A minibinder against a Brevibacterium 4'-phosphopantetheinyl transferase family protein

The surface this binder covers is the edge of a β-sheet, a helix near the N-terminus on one side of that sheet, and a largely hydrophobic patch on the other. It belongs to a 4'-phosphopantetheinyl transferase family protein from Brevibacterium, and the sequence used may be just one domain. Every structure and outcome here is computed, with variants judged by their predicted interfaces and not by experiment.

Target sequence: MRMQISRQVLAGWLQVPVESVDLDSDERGAPLLFVDGAPGPFVSFASSGGLLAIAASDVRLGVDIEARAIWQTATEVAALLHPAEQAAIAQAEPAEQAVVFTQLWVRKEALLKAYGTGLLRDLAADDVTTASGAGASMCLCDVTVPADVVPVAAEEPFHAALCLAG

Starting binder, 67 residues: MDDFDFTFVAPIPEELADRRVLLFLLPLPQRPGKTIEEVLEELEERYDFEGRREPDGSFVLTARRKR

Predicted complex (target, then binder):
């Protein structure tokens, strides 16, 4: 996400002129931040349903945000998850399966972004049925999306998660 | 009424309260058939944006209409 808005937010957070902030991508498409030509902090972007998330930290991180999934369209992806994650979805009441899936999904995506390995890490490799279950080297947290940032026209609630390494 | 301020500070989860981390959430107009990048490009054609950090840790993103 190289748009001026992202550069202005990051420049404000870093307290540098926007001209000092450059965004690029690595070979997997993950964002890279440079400050005055030198490597800057780690960054992660996510967008869904008219909501944009911008995250940054001195350590590797990932953010994900998604409008709640329609469960019928999510079943094929859910089959690729960790067996404990699949069980948690299957044990939920039918009306809650979209809720359970979507929160697991944003946790998984945030975690994988923090690892930075892209397609090299299997969706089934990690069990994120609890946020604290992401492993000792990762701090995975659910994020409550404040009601005042939700687009007025939004038809579904948003789910979000943030993961920091270390 | 072409100038306005946004102020968005997402709550940092308690587990991360002692970490230096930015989490900024920005709602954008939903435009059927357009990607979020296309919506951002349209906004950036009409508005100049400036972000700054306040002393209390909050962020202000200002949008001012061009011209």
């Amino acid at each position: 996400m190289r748009m001026q808005i992202s550069r202005q937010v990051l420049a404000g957070w870093l307290q540098v002129p926007v001209e000092s902030v450059d965004l690029d991508s690595d070979e997997r498409g993950a964002p890279l931040l440079f400050v005055d030509g030198a490597p800057g902090p780690f960054v992660s972007f996510a967008s869904s349903g008219g909501l944009l998330a911008i995250a940054a930290s001195d350590v590797r991180l990932g953010v994900d945000i998604e409008a709640r999934a329609i469960w019928q369209t999510a079943t094929e992806v859910a089959a690729l998850l960790h067996p404990a994650e699949q069980a948690a979805i299957a044990q939920a009441e039918p009306a809650e399966q979209a809720v359970v899936f979507t929160q697991l999904w944003v946790r998984k995506e945030a975690l994988l972004k923090a690892y930075g390995t892209g397609l090299l890490r299997d969706l089934a490799a990690d069990d994120v049925t609890t946020a604290s279950g992401a492993g000792a080297s990762m701090c995975l947290c659910d994020v409550t999306v404040p009601a005042d940032v939700v687009p007025v026209a939004a038809e579904e609630p948003f789910h979000a998660a943030l993961c920091l390494a270390g | 009424m072409d100038d306005f301020d946004f102020t968005f500070v997402a709550p940092i989860p308690e587990e991360l309260a002692d970490r230096r981390v930015l989490l900024f959430l920005l709602p954008l107009p939903q435009r059927p058939g357009k990607t979020i990048e296309e919506v951002l490009e349209e906004l950036e054609e009409r508005y100049d944006f400036e972000g700054r950090r306040e002393p209390d840790g909050s962020f202000v993103l200002t949008a001012r209409r061009k011209r």

The binder's second strand extends the target's sheet: binder Leu22, Phe24 and Leu26 form backbone hydrogen bonds with target Ala56, Ile54 and Leu52. The binder's helix and later strands cover the target's N-terminal region, while a long binder loop lies across the patch around target Cys141 and Leu162. All mutations are in the binder, and each is made on the incumbent, the best design so far.

P11V scores level with the starting design. Proline and valine both rest against target Pro146 from the binder's long loop, so one small nonpolar contact replaces another. The start remains the incumbent.

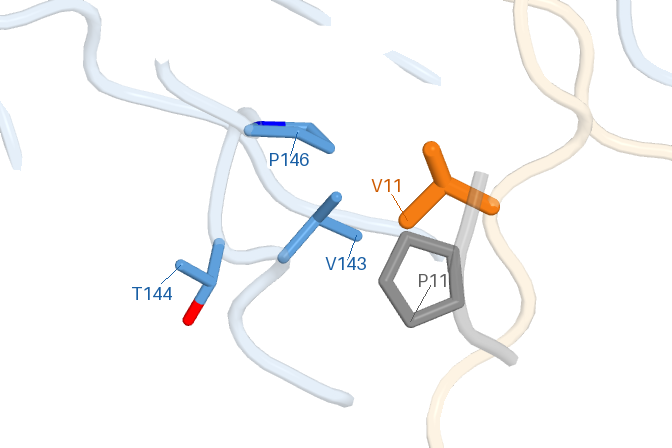
P11V beside target Val143, Thr144 and Pro146, with the old side chain gray, the new one orange and target residues blue, as in every close-up. Each close-up shows one of several predicted models, with close polar atoms joined by dashes; the text goes by what most predictions agree on, which may be fewer bonds.

E41I leaves predicted affinity about the same and is not kept. From the binder's helix, isoleucine meets target Met3 as glutamate did. Glutamate's methylene groups may already supply what nonpolar contact this spot offers.

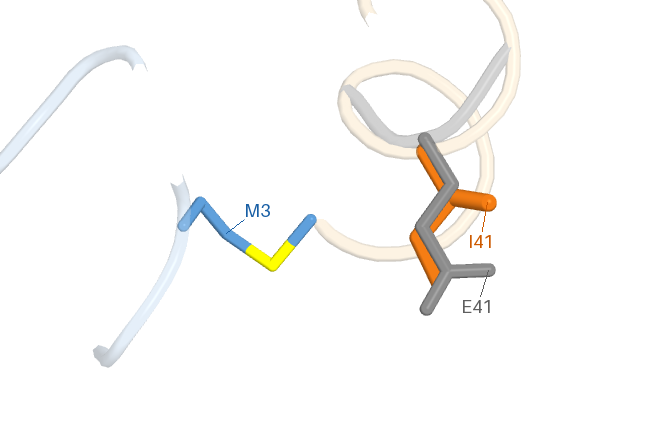
E41I next to target Met3.

With L40V, predicted binding is again essentially unchanged. The shorter helix side chain still reaches target Met3 and Ile5 but gives up Met1, which suggests that the very end of the target chain contributes little. Leucine stays.

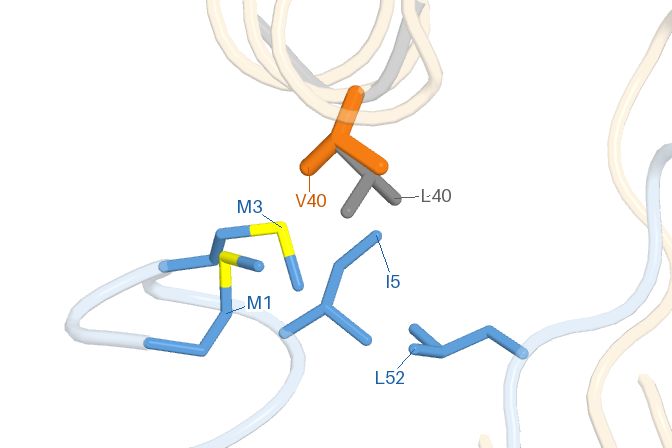
L40V with target Met1, Met3, Ile5 and Leu52.

L22Y scores about even with the incumbent. On the pairing strand, tyrosine retains the backbone bond to target Ala56 and the contact with Trp13, while trading side-chain contact with Ala56 for Val9. Nearby gains and losses may cancel, and the mutation is dropped.

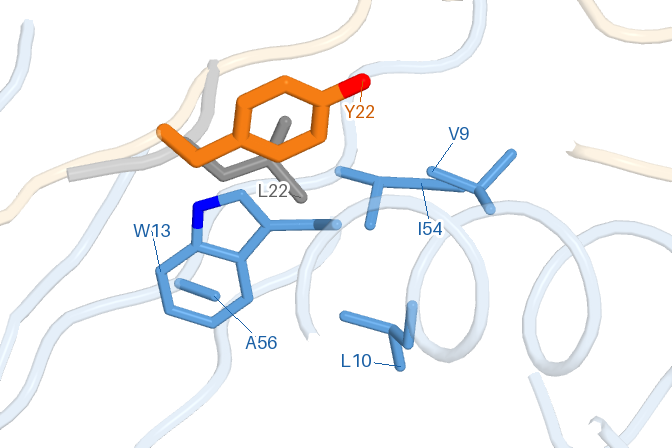
L22Y among target Val9, Leu10, Trp13, Ile54 and Ala56.

F49W makes no clear difference to predicted affinity. In the binder's third strand, either aromatic ring lies against target Ile5, and the backbone bonds to Gln8 in both cases. The larger ring finds no new partner and is not adopted.

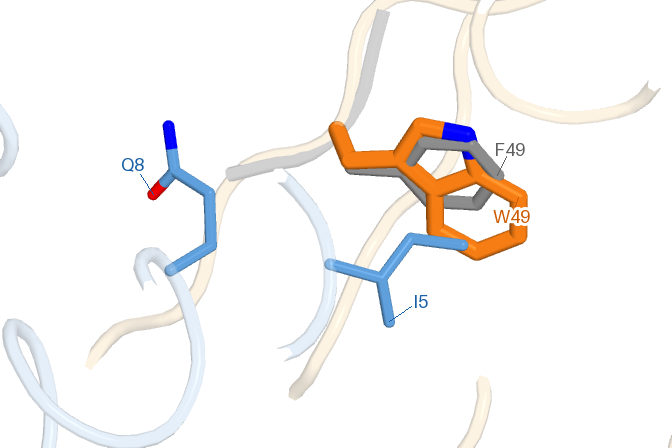
F49W beside target Ile5 and Gln8.

L22W is predicted to bind more tightly and becomes the incumbent. Tryptophan keeps leucine's backbone bond to target Ala56 and its contact with Trp13, and its side chain now meets Val9 in place of Ala56. Binder Val21 also gains target Ser57, and binder Leu23 shifts from target Val143 to Ala55. A broad ring plausibly suits this nonpolar face, but tyrosine has the same partners without the benefit, so the contacts alone do not explain the gain.

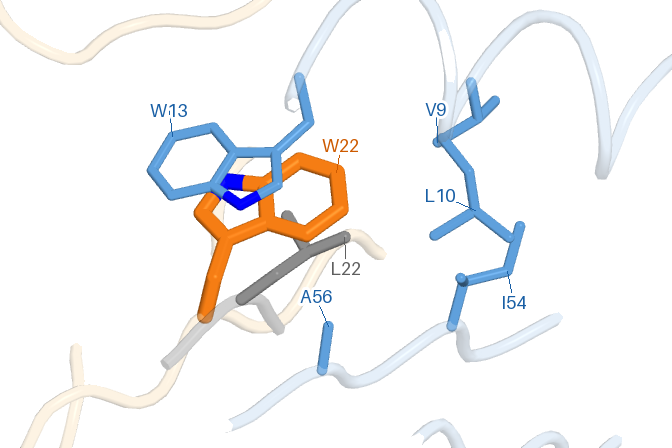
L22W among target Val9, Leu10, Trp13, Ile54 and Ala56.

P11V, now made alongside Trp22, is predicted to bind more weakly and is discarded. Valine sits against target Pro146, which proline only grazes in this incumbent, but binder Trp22 loses target Val9 and binder Arg19 loses its hydrogen bond to target Ala165. The cost may lie in these distant shifts. A mutation that is neutral in one background need not be neutral in another.

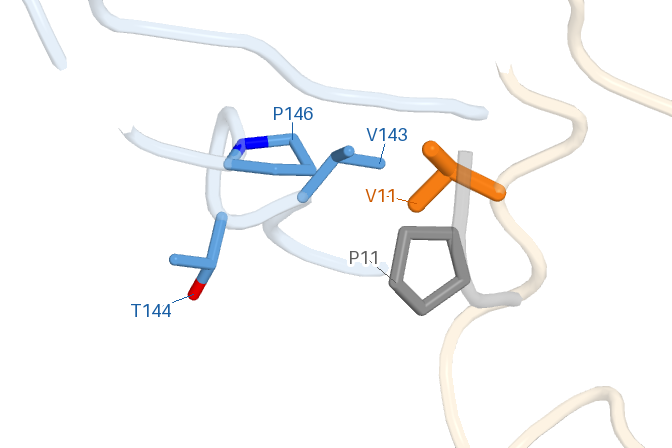
P11V in the Trp22 background, near target Val143, Thr144 and Pro146.

G51Y scores below the incumbent and is set aside. Glycine, in the binder's third strand, just brushes Gln8 and Gly12 of the target helix. Tyrosine makes firmer contact with Gly12, while binder Trp22 loses target Val9 and the side chain of binder Leu26 leaves target Leu52. A bulky ring so near the helix probably nudges the surrounding packing out of place.

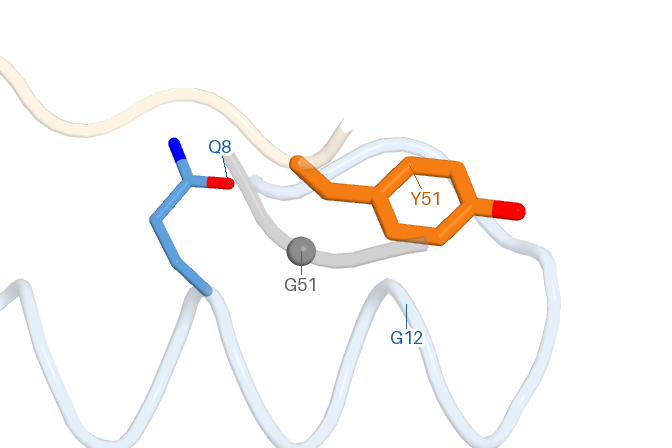
G51Y facing target Gln8 and Gly12.

For P11Q, predicted affinity holds steady. Proline's faint contact with target Pro146 disappears, and glutamine finds no lasting partner. That contact therefore seems dispensable, though proline is retained.

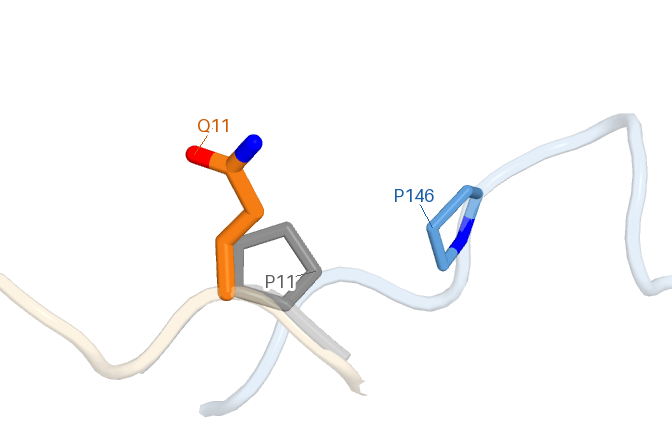
P11Q near target Pro146.

R19N is neither a better nor a poorer predicted binder. In the loop, arginine leans on target Leu164 and hydrogen bonds to the backbone of Ala165 and Gly166; the shorter asparagine does none of this. Binder Leu16 regains target Leu164, perhaps compensating, and exposed hydrogen bonds often add little because water competes for them. The incumbent stands.

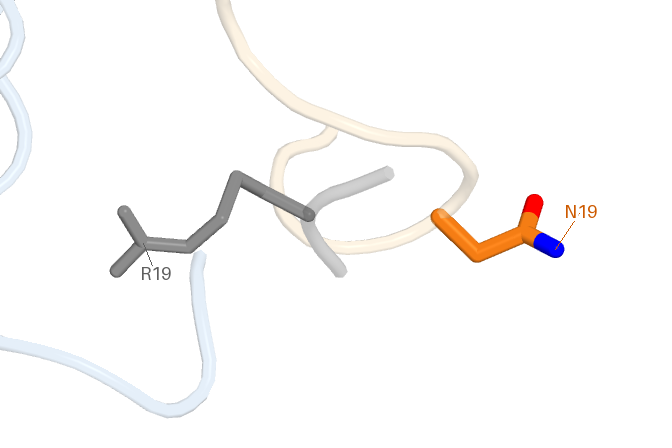
R19N, with the old binder laid onto the new pose and no target residue near enough to draw.

E41Q scores much like the incumbent and is not carried forward. Glutamine only skims target Met3, where glutamate made fuller contact, and the salt bridge from binder Arg20 to target Asp58 is lost. Together with E41I, this suggests that position 41 needs no charge.

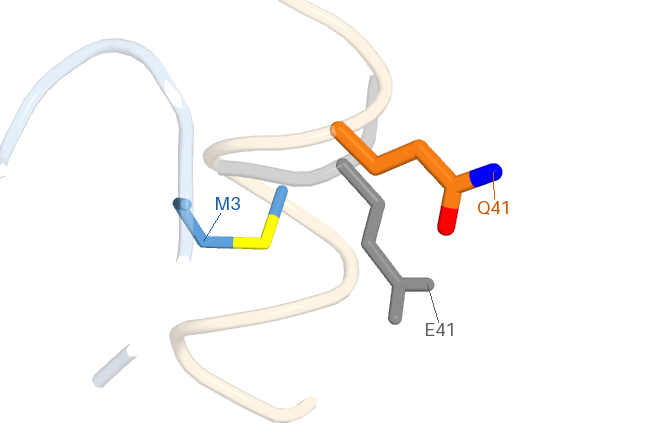
E41Q next to target Met3.

L16I has no appreciable effect on predicted binding. Both isomers reach from the loop to target Cys139, Cys141 and Leu162, so this hydrophobic patch appears indifferent to where the side chain branches. Leucine remains.

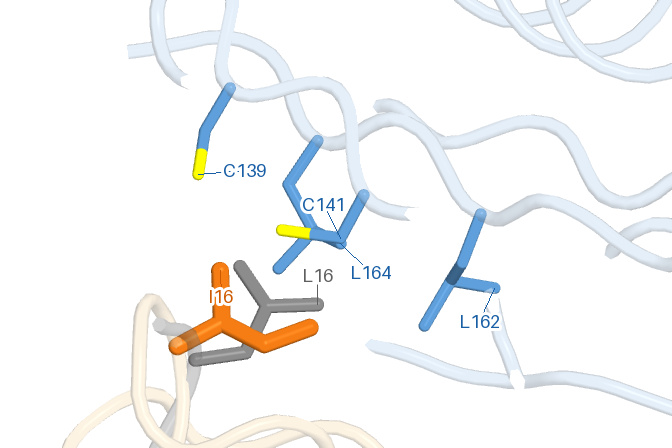
L16I against target Cys139, Cys141, Leu162 and Leu164.

W22V scores on a par with the incumbent, which keeps its tryptophan. Valine preserves the backbone bond and, like the original leucine, touches target Trp13 and Ala56 but not Val9. Binder Phe24 now reaches Trp13 too, possibly making up for the missing ring. Since a small residue does about as well, bulk alone cannot account for the gain from L22W.

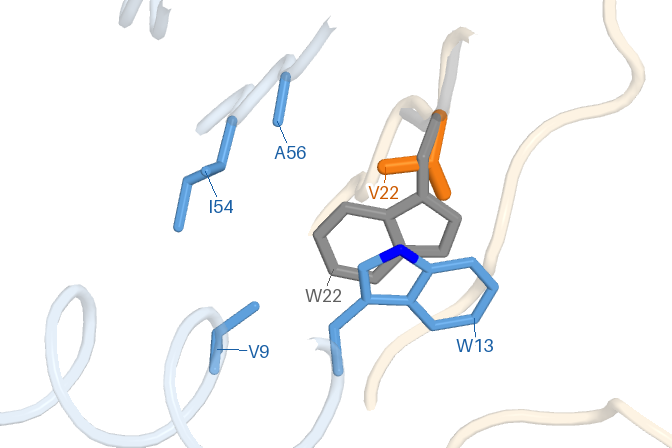
W22V with target Val9, Trp13, Ile54 and Ala56.

I36P leaves predicted affinity roughly where it was. Proline touches target Ser47 just as isoleucine does. Proline often disrupts helices, but this position lies near the start of the binder's helix, where it is generally tolerated. The incumbent is unchanged.

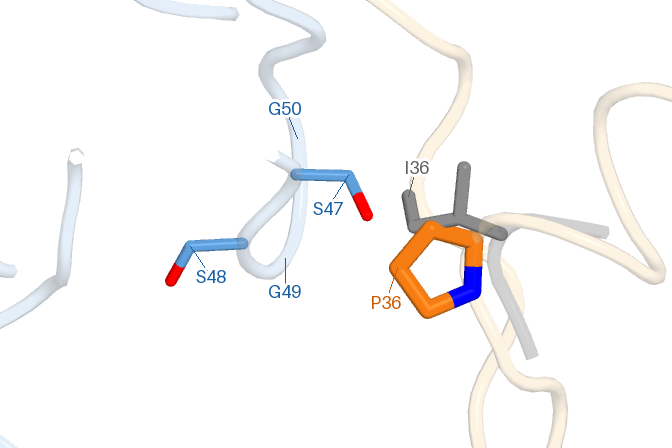
I36P beside target Ser47, Ser48, Gly49 and Gly50.

I36M gives comparable predicted binding and is not kept. The longer methionine adds target Gly50 and Leu51 to the contact with Ser47, while binder Glu41 loses target Met3. Touching more residues does not by itself make a better design.

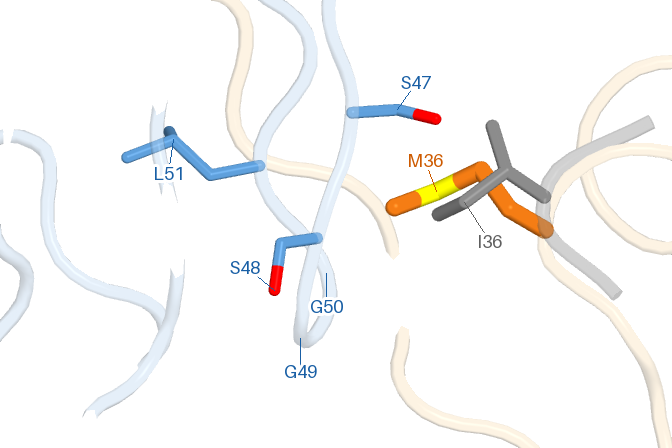
I36M beside target Ser47, Ser48, Gly49, Gly50 and Leu51.

L61A is predicted to bind far more weakly and is rejected. Leucine, on the binder's fourth strand, presses against Val9 of the target helix, and alanine is too short to reach it. Binder Trp22 also loses target Val9, and binder Glu44 and Arg53 lose packing with target Ile5 and Gln15, respectively. Binder Phe24 and Leu26 find new partners, but these evidently do not compensate. The likely cause is a cavity in the hydrophobic cluster that holds the helix.

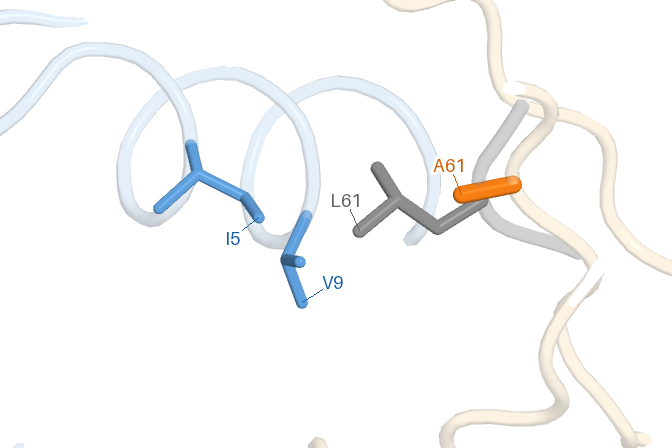
L61A opposite target Ile5 and Val9.

E50D brings no real change in predicted affinity. Both acidic side chains make only glancing contact with target Gln8 from the third strand, so length seems unimportant here. Glutamate stays.

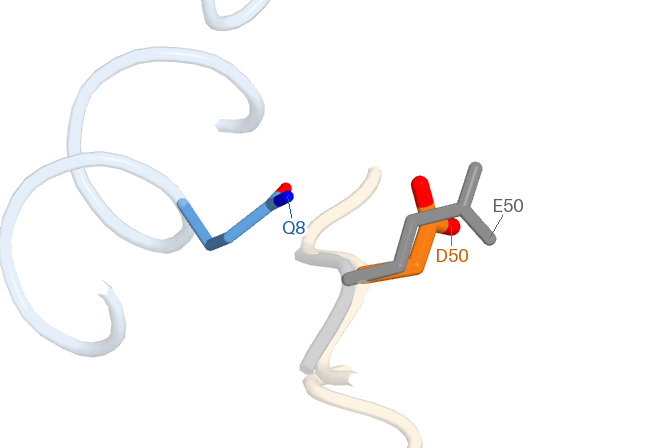
E50D near target Gln8.

L23V is a better predicted binder and takes over as the incumbent. On the pairing strand, leucine contacted target Ala55; valine meets Leu162 instead, and binder Val21 joins it there. Binder Arg19 loses its bond to target Ala165 and binder Arg20 its salt bridge to target Asp58. Valine favors β-strands, and its compact shape may let this strand settle closer to the hydrophobic patch.

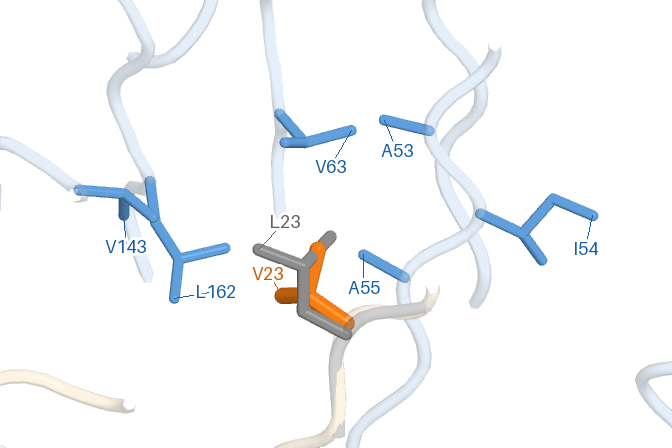
L23V among target Ala53, Ile54, Ala55, Val63, Val143 and Leu162.

The best design overall is L22W/L23V, which scores far above the start and has a confidently predicted interface.

Final binder: MDDFDFTFVAPIPEELADRRVWVFLLPLPQRPGKTIEEVLEELEERYDFEGRREPDGSFVLTARRKR

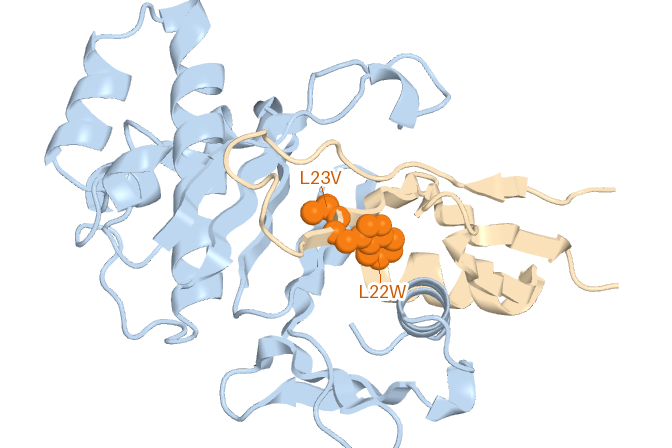
The whole final complex, target pale blue and binder pale orange, with the side chains that differ from the start as orange spheres.

The predictions favor a binder that extends the target's sheet through backbone bonds at binder positions 22, 24 and 26, with nonpolar side chains on both faces. Toward target Val9 and Trp13, they favor tryptophan at 22, although valine does about as well, and a substantial hydrophobic residue such as Leu61. Binder Phe24 and Phe59 share this cluster but are untested. Toward target Leu162, they favor compact valine at 23 and accept leucine or isoleucine at 16.

Binder positions 19, 36, 40, 41, 49 and 50 tolerate the substitutions tried, and the polar contacts of binder Arg19 and Arg20 appear expendable. The predictions argue against a bulky ring at binder position 51, against valine at 11 alongside Trp22, and most strongly against trimming Leu61 to alanine.